# Fitting a minibinder to a DUF3168 domain-containing protein

How does a small helical protein grip a surface where greasy side chains lie among charged and polar ones? This site on a DUF3168 domain-containing protein from Bacteroides poses that problem, because covering its strands and loops also takes water away from groups that need hydrogen-bonding partners.

Target sequence: MADEFDIIDYVYDAVVAANTGLTVYKDRSITGEANNHIVINHLNLNEGDDEVTDFVSLLPVNVNVFIKLNQNGMIDRAAMKVAVRSIRTSIKNISTINGQYRHAHIEWTGRIENLKDGFDCMNIRIVFETDK

Starting 93-residue minibinder: SEARRISEGAQEAADLNIELRKANKRGDKKAIKRLKEEIRRVLKRLRALGLSRRERLLLNVAEKLANAPDEEIDENLMQIVVVELPAVAHRYS

Folding the sequences together gives this model.
């Protein structure tokens, strides 16, 4: 049975396998990260009034790609394109391992304005499925 | 339609949260107060619609951010909310 931590680890492994050359973080980057990087996170609610979340058989996951703005404050479109395409290809190749069902659907990909100062950001939105 | 109302409301909430994040960074207390009030109104409208359980949990987080004192706004959580709301808007578009 996979929980949210396992699913994030599975997505992390796929993103690392994309060989982008960018540092990949789970949940959050280090404070003050100045280099191109990737953050994998998901909505995590630690509220005591909502503990009926069932087994995680389907989890929306965010893969956020951060590419430094050029010295003129311009988007580095080519660098972002290479990184995003490599990640999307790796995510689409996620498959069942040792009889454990794994499937990732890319729900959408889009640029997010002002997500982190000094960076262009693209969000790759994944719906990850696995058996319980 | 209900789907259209969810999509438009989620996008409106996303845009307002982006503006709130900007206002918070520049310390604009008047804008922060106004934007929090606008966010709360949009979230109330959305709660009246047929949202999934996860979407209702997202609204709980967004509401907590809108109600938090300015100095206690968690930037990492705000970044998550700003990404999650457009995804909802897209899903219902």
């Amino acid at each position: 049975m996979a929980d949210e931590f396992d699913i994030i680890d599975y997505v992390y492994d796929a993103v690392v396998a994309a060989n982008t050359g960018l540092t990949v973080y789970k949940d959050r980057s280090i404070t003050g990260e100045a280099n191109n990087h990737i953050v994998i996170n998901h909505l995590n609610l630690n509220e005591g009034d909502d503990e009926v979340t069932d087994f995680v058989s389907l989890l929306p996951v965010n893969v956020n790609v951060f590419i430094k703005l050029n010295q003129n404050g311009m988007i580095d479109r080519a660098a972002m394109k290479v990184a995003v395409r490599s990640i999307r290809t790796s995510i689409k190749n996620i498959s069942t391992i040792n009889g454990q069902y794994r499937h990732a659907h890319i729900e959408w990909t889009g640029r997010i304005e002002n997500l982190k100062d000094g960076f262009d950001c693209m969000n790759i939105r994944i719906v990850f499925e696995t058996d319980k | 339609s209900e789907a259209r109302r969810i999509s438009e409301g989620a996008q409106e909430a996303a845009d307002l949260n982006i503006e709130l994040r900007k206002a918070n960074k520049r310390g604009d207390k008047k804008a922060i107060k106004r934007l929090k009030e606008e966010i709360r109104r949009v979230l109330k409208r959305l709660r009246a619609l047929g949202l999934s359980r996860r979407e209702r949990l997202l609204l709980n987080v967004a509401e907590k951010l809108a109600n938090a004192p300015d100095e206690e706004i968690d930037e990492n959580l705000m970044q998550i909310v700003v990404v999650e709301l457009p995804a909802v808007a897209h899903r219902y578009s």

All structures and binding changes here are computed predictions, unconfirmed by measurement. Each step makes one substitution in the parent sequence, meaning the best binder so far.

## 1. Val83Met

Val83, on binder helix 4, rests against the target's Asn62, Ile112 and Asn123. Does Val83Met compromise binding?

Yes, severely, according to the prediction. The variant cannot be placed reliably on the target, perhaps because this spot has no room for a longer side chain.

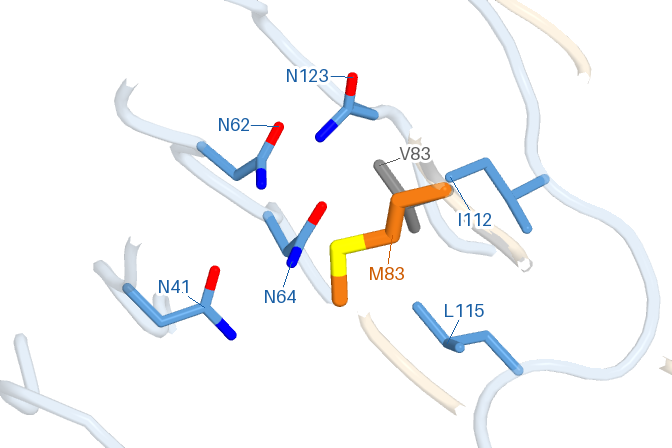
Val83Met, with the old side chain gray, the new one orange and target residues, including Asn62, Ile112 and Asn123, blue. These views use one predicted model apiece and draw its polar contacts as dashes; the description keeps to bonds found in a majority of the models.

## 2. Arg54Trp

Arg54, on binder helix 3, touches target Leu43 and Pro60, near the like charge of target Arg125. How does Arg54Trp alter recognition?

Predicted recognition worsens. Tryptophan still touches Leu43 and Pro60, but binder Lys22 leaves target Asn114 and binder Val83 leaves target Asn62. Any relief from repulsion apparently fails to pay for a rigid ring.

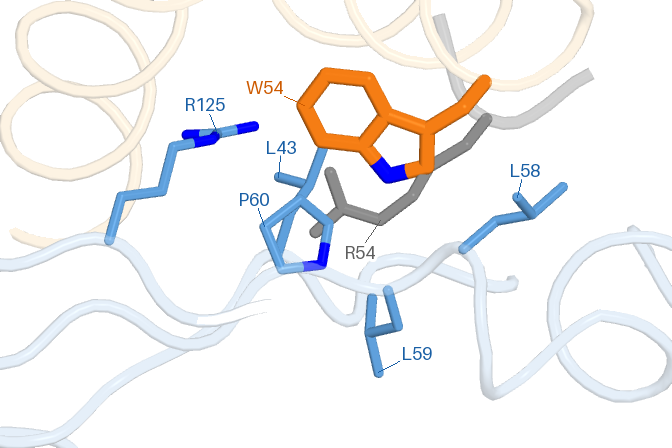
Arg54Trp beside target Leu43, Pro60 and Arg125.

## 3. Glu84Val

On helix 4, binder Glu84 touches the target's Leu43, hydrogen-bonds to its Asn62 and forms a salt bridge with its Arg125. Is Glu84Val one to keep or toss?

Toss it: predicted binding falls sharply, and no trustworthy complex emerges. Valine can replace neither polar interaction, which is the likely reason.

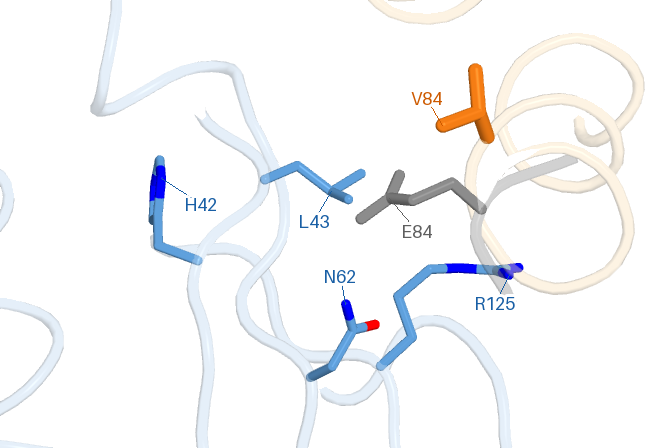
Glu84Val beside target Leu43, Asn62 and Arg125.

## 4. Asn76Tyr

Binder Asn76, also on helix 4, lies against target Arg28. Does Asn76Tyr leave the target bound more firmly?

No, less firmly, as modelled. Tyrosine hydrogen-bonds to the backbone of target His42 and touches target Leu43, but binder Pro86 and Ala87 part from target Trp108. Accommodating the ring may cost contacts farther along the helix.

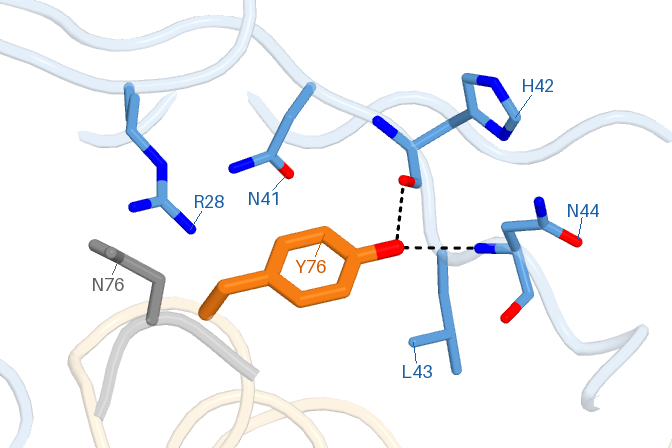
Asn76Tyr beside target Arg28, His42 and Leu43.

## 5. Arg53Trp

Binder Arg53, on helix 3, pairs with the charge of target Asp50 and touches target Val52. Is binding diminished in the Arg53Trp variant?

Yes, computed binding is greatly diminished, and the binder's placement becomes uncertain. Lost charge, added bulk or both could be responsible.

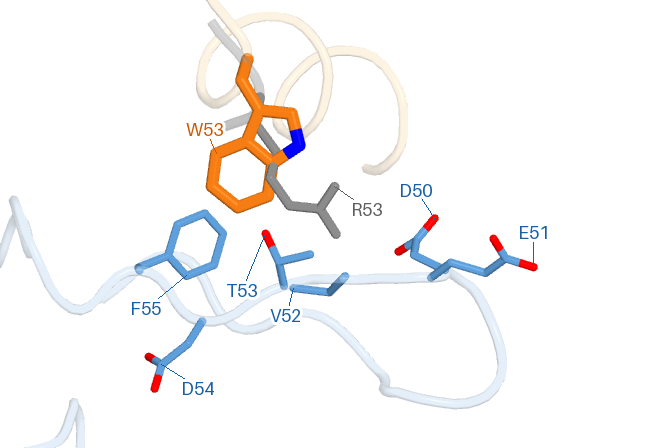
Arg53Trp beside target Asp50, Glu51 and Val52.

## 6. Leu57Lys

Binder Leu57, on helix 3, makes a hydrophobic contact with target Leu45. Does Leu57Lys compromise binding relative to the parent sequence?

No, it is a predicted improvement, and Lys57 joins the parent sequence. Lysine lies along target Asp49 and hydrogen-bonds to its backbone; a long, positive side chain plausibly suits this acidic stretch. Binder Arg54 also takes over from Arg53 in pairing with target Asp50, and binder Ile18 meets target Glu113.

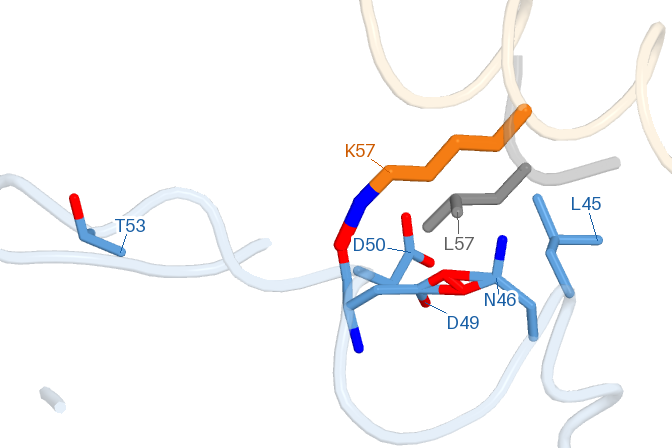
Leu57Lys beside target Leu45, Asp49 and Asp50.

## 7. Glu84Ala

In the new parent sequence, binder Glu84 retains its salt bridge with target Arg125. How does Glu84Ala alter recognition?

Recognition is predicted to worsen greatly, with no dependable bound arrangement. Alanine is unlikely to crowd anything, so the missing carboxylate is the natural suspect.

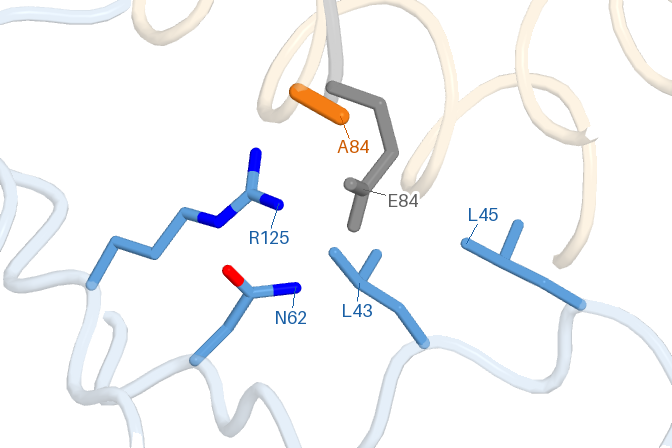
Glu84Ala beside target Leu43, Asn62 and Arg125.

## 8. Glu84Asn

Glu84Asn puts a neutral amide in place of the same acid facing target Arg125. Keep or toss?

Toss, since computed binding is far worse. Asparagine hydrogen-bonds to target Asn62 and Arg125, but the binder shifts and its Lys22 loses a salt bridge with target Glu113. Hydrogen bonds seem a poor replacement for glutamate's charge and reach.

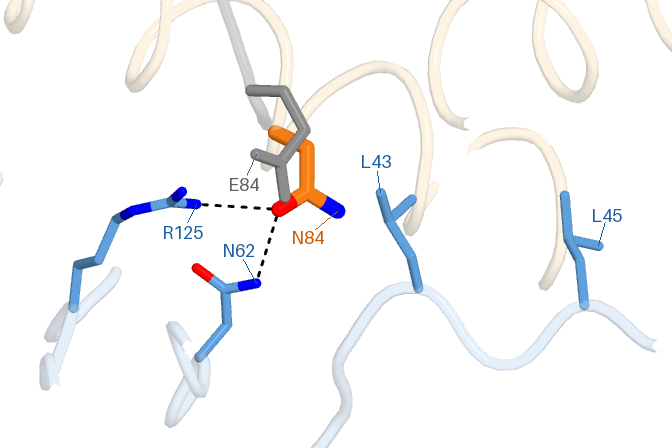
Glu84Asn beside target Asn62 and Arg125.

## 9. Ile80Ala

Binder Ile80, on helix 4, leans on target Leu43. Is the target held more firmly after Ile80Ala?

No, the expected hold is weaker. Alanine still touches Leu43, but binder Val83 no longer does, and binder His90 loses its hydrogen bond to the backbone of target Glu107. Isoleucine's bulk may help seat the helix.

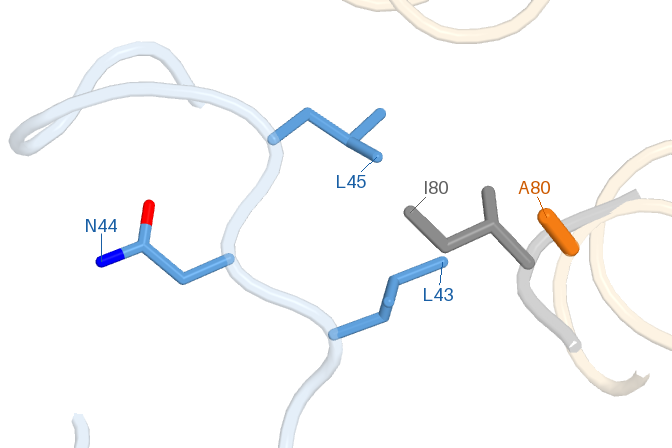
Ile80Ala beside target Leu43, Asn44 and Leu45.

## 10. Val82Trp

Binder Val82, on helix 4, only grazes target Ile112 and Leu115. Does Val82Trp diminish binding?

Yes, by a large predicted margin. Tryptophan settles against Leu115, while binder Ile18 loses target Glu113 and binder Val83 loses target Leu43. The broad ring probably fits only by disturbing the surrounding interface.

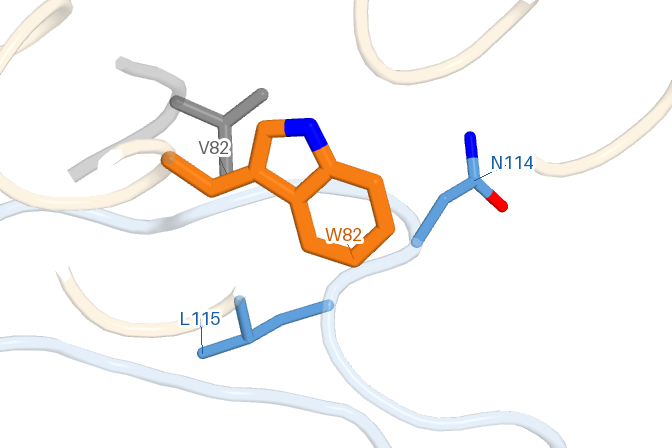
Val82Trp beside target Asn114 and Leu115.

## 11. Glu84Trp

Glu84Trp swaps the acidic partner of target Arg125 for an aromatic ring. Does that compromise binding?

Yes, modelled binding suffers badly, and no convincing complex forms. Although tryptophan can stack with arginine, it lacks negative charge, as do valine, alanine and asparagine. That shared absence likely explains their shared result.

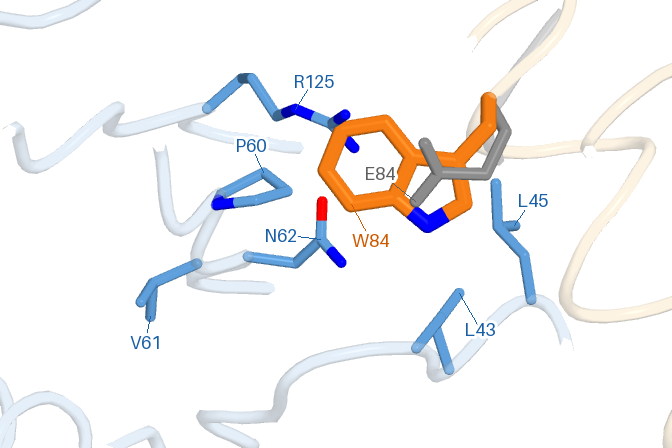
Glu84Trp, laid onto the parent's pose, beside target Leu43, Asn62 and Arg125.

## 12. Arg54Leu

Binder Arg54 now touches target Leu45 and Pro60 and pairs with target Asp50, still near target Arg125. What does Arg54Leu do to recognition?

Predicted recognition becomes far worse. Leucine retains only Leu45, and binder Val83 loses target Leu43 and Ile112. Together with Arg54Trp, this suggests that hydrophobic bulk cannot replace arginine's reach and polar tip.

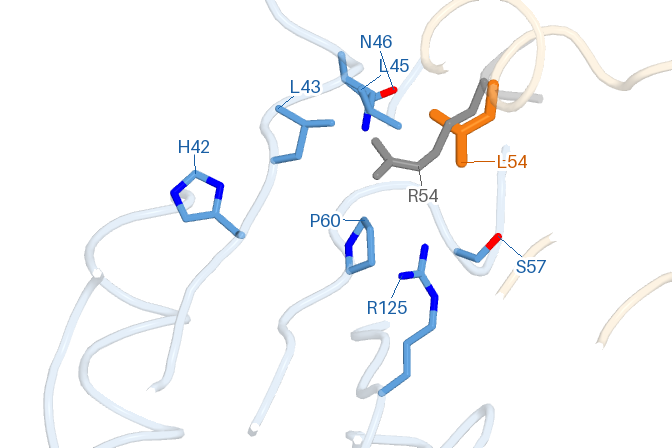
Arg54Leu beside target Leu45, Pro60 and Arg125.

## 13. Val82Met

Binder Val82 still sits at the fringe of target Ile112 and Leu115. Should Val82Met be kept or tossed?

Keep it: predicted binding improves greatly, and Met82 enters the parent sequence. Methionine nestles against both residues, and binder Gln79 gains a hydrogen bond to the backbone of target Leu115, although binder Arg54 gives up its salt bridge with target Asp50. A flexible chain seems to fill space that valine underfills and tryptophan fits awkwardly.

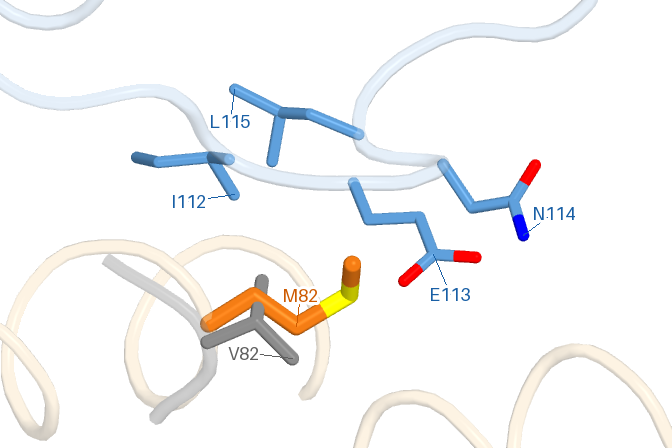
Val82Met beside target Ile112 and Leu115.

## 14. Lys57Leu

Binder Lys57 now rests against target Leu45 and Asn46. Does Lys57Leu, which restores the original residue, give a firmer grip?

No, the computed grip is much weaker. Leucine touches only Leu45, and binder Arg54 and His90 lose hydrogen bonds to the target backbone. As in step 6, lysine may help through attraction to the nearby acidic residues.

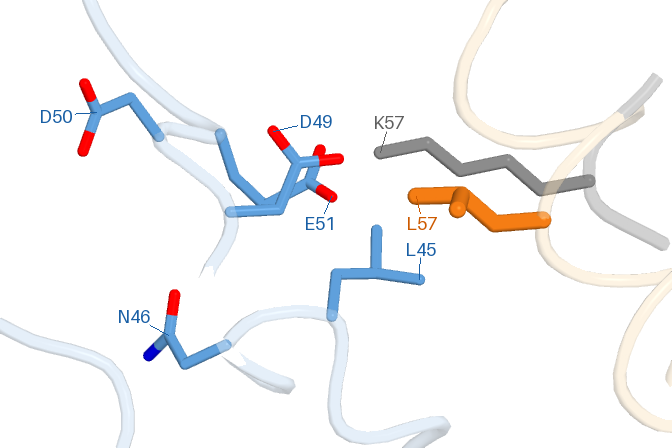
Lys57Leu beside target Leu45, Asn46 and Asp49.

## 15. Leu49Gln

Leu49 lies in a binder loop and makes no lasting contact with the target. Is binding diminished by Leu49Gln?

Yes, predicted binding drops. Glutamine also stays clear of the target, yet binder Arg54 and His90 lose their hydrogen bonds to its backbone. No direct contact explains this; the loop may help position helix 3.

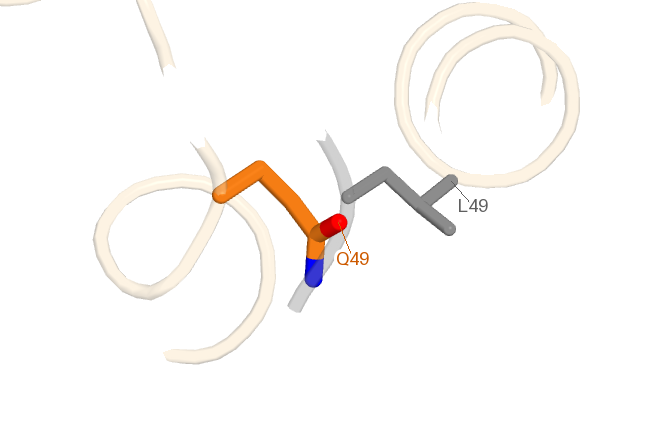
Leu49Gln, with no target residue close enough to draw.

## 16. Ser7Ala

Ser7, on binder helix 1, likewise has no regular partner on the target. Does Ser7Ala compromise binding?

Yes, in the prediction it does. Alanine gains no partner, while contacts around target Leu43 rearrange. The contacts leave the cause unclear.

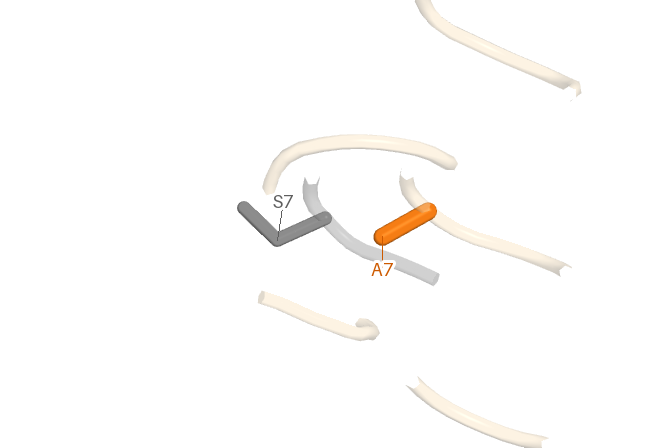
Ser7Ala, with no target residue near enough to show.

## 17. Lys25Arg

Binder Lys25, on helix 1, forms a salt bridge with target Asp117. How does Lys25Arg affect recognition?

Modelled recognition worsens. Arginine preserves the bridge, but binder Arg21 loses its own to Asp117, and binder Gln79 loses its hydrogen bond to target Leu115. The larger charged group may displace its neighbour.

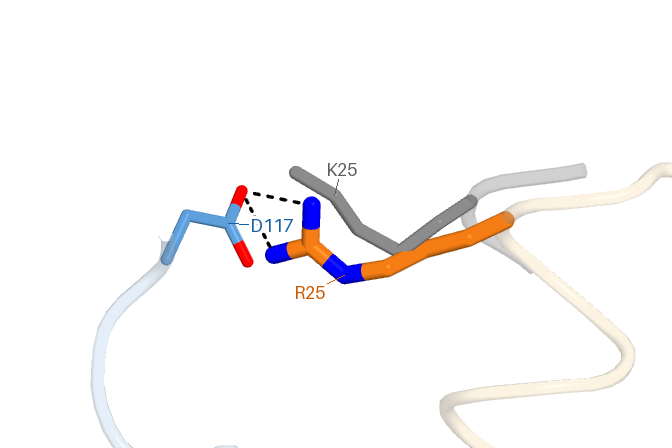
Lys25Arg beside target Asp117.

## What this target wants from a binder

The best design carries Leu57Lys and Val82Met and is predicted to bind far better than the start, with a confidently modelled interface.

Final sequence: SEARRISEGAQEAADLNIELRKANKRGDKKAIKRLKEEIRRVLKRLRALGLSRRERKLLNVAEKLANAPDEEIDENLMQIVMVELPAVAHRYS

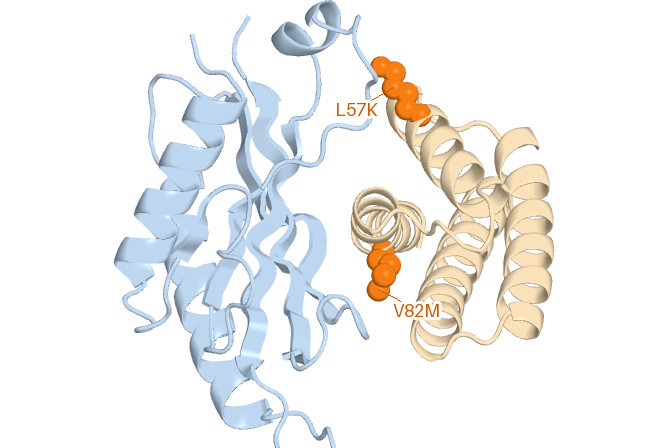
The whole final complex, with the target pale blue, the binder pale orange and the side chains from Leu57Lys and Val82Met as orange spheres.

On binder helix 4, the predictions favor glutamate at 84, facing target Arg125, flanked by hydrophobic residues of well-matched size. These are isoleucine at 80, flexible methionine at 82 against target Ile112 and Leu115, and compact valine at 83. Binder Pro86 and His90 cover target Trp108, though neither is tested by substitution.

On helix 3, they favor long, positive side chains near the target's acidic stretch: arginine at 53 and 54, and lysine at 57. On helix 1, they prefer lysine at 25, which shares target Asp117 with binder Arg21.

They disfavor neutral replacements at 84, leucine at 54 or 57, and large aromatic rings at 53, 54, 76 or 82. They also favor retaining binder Ser7 and Leu49, away from the interface. Throughout, a new local contact appears worthwhile only when the rest of the binder stays well seated.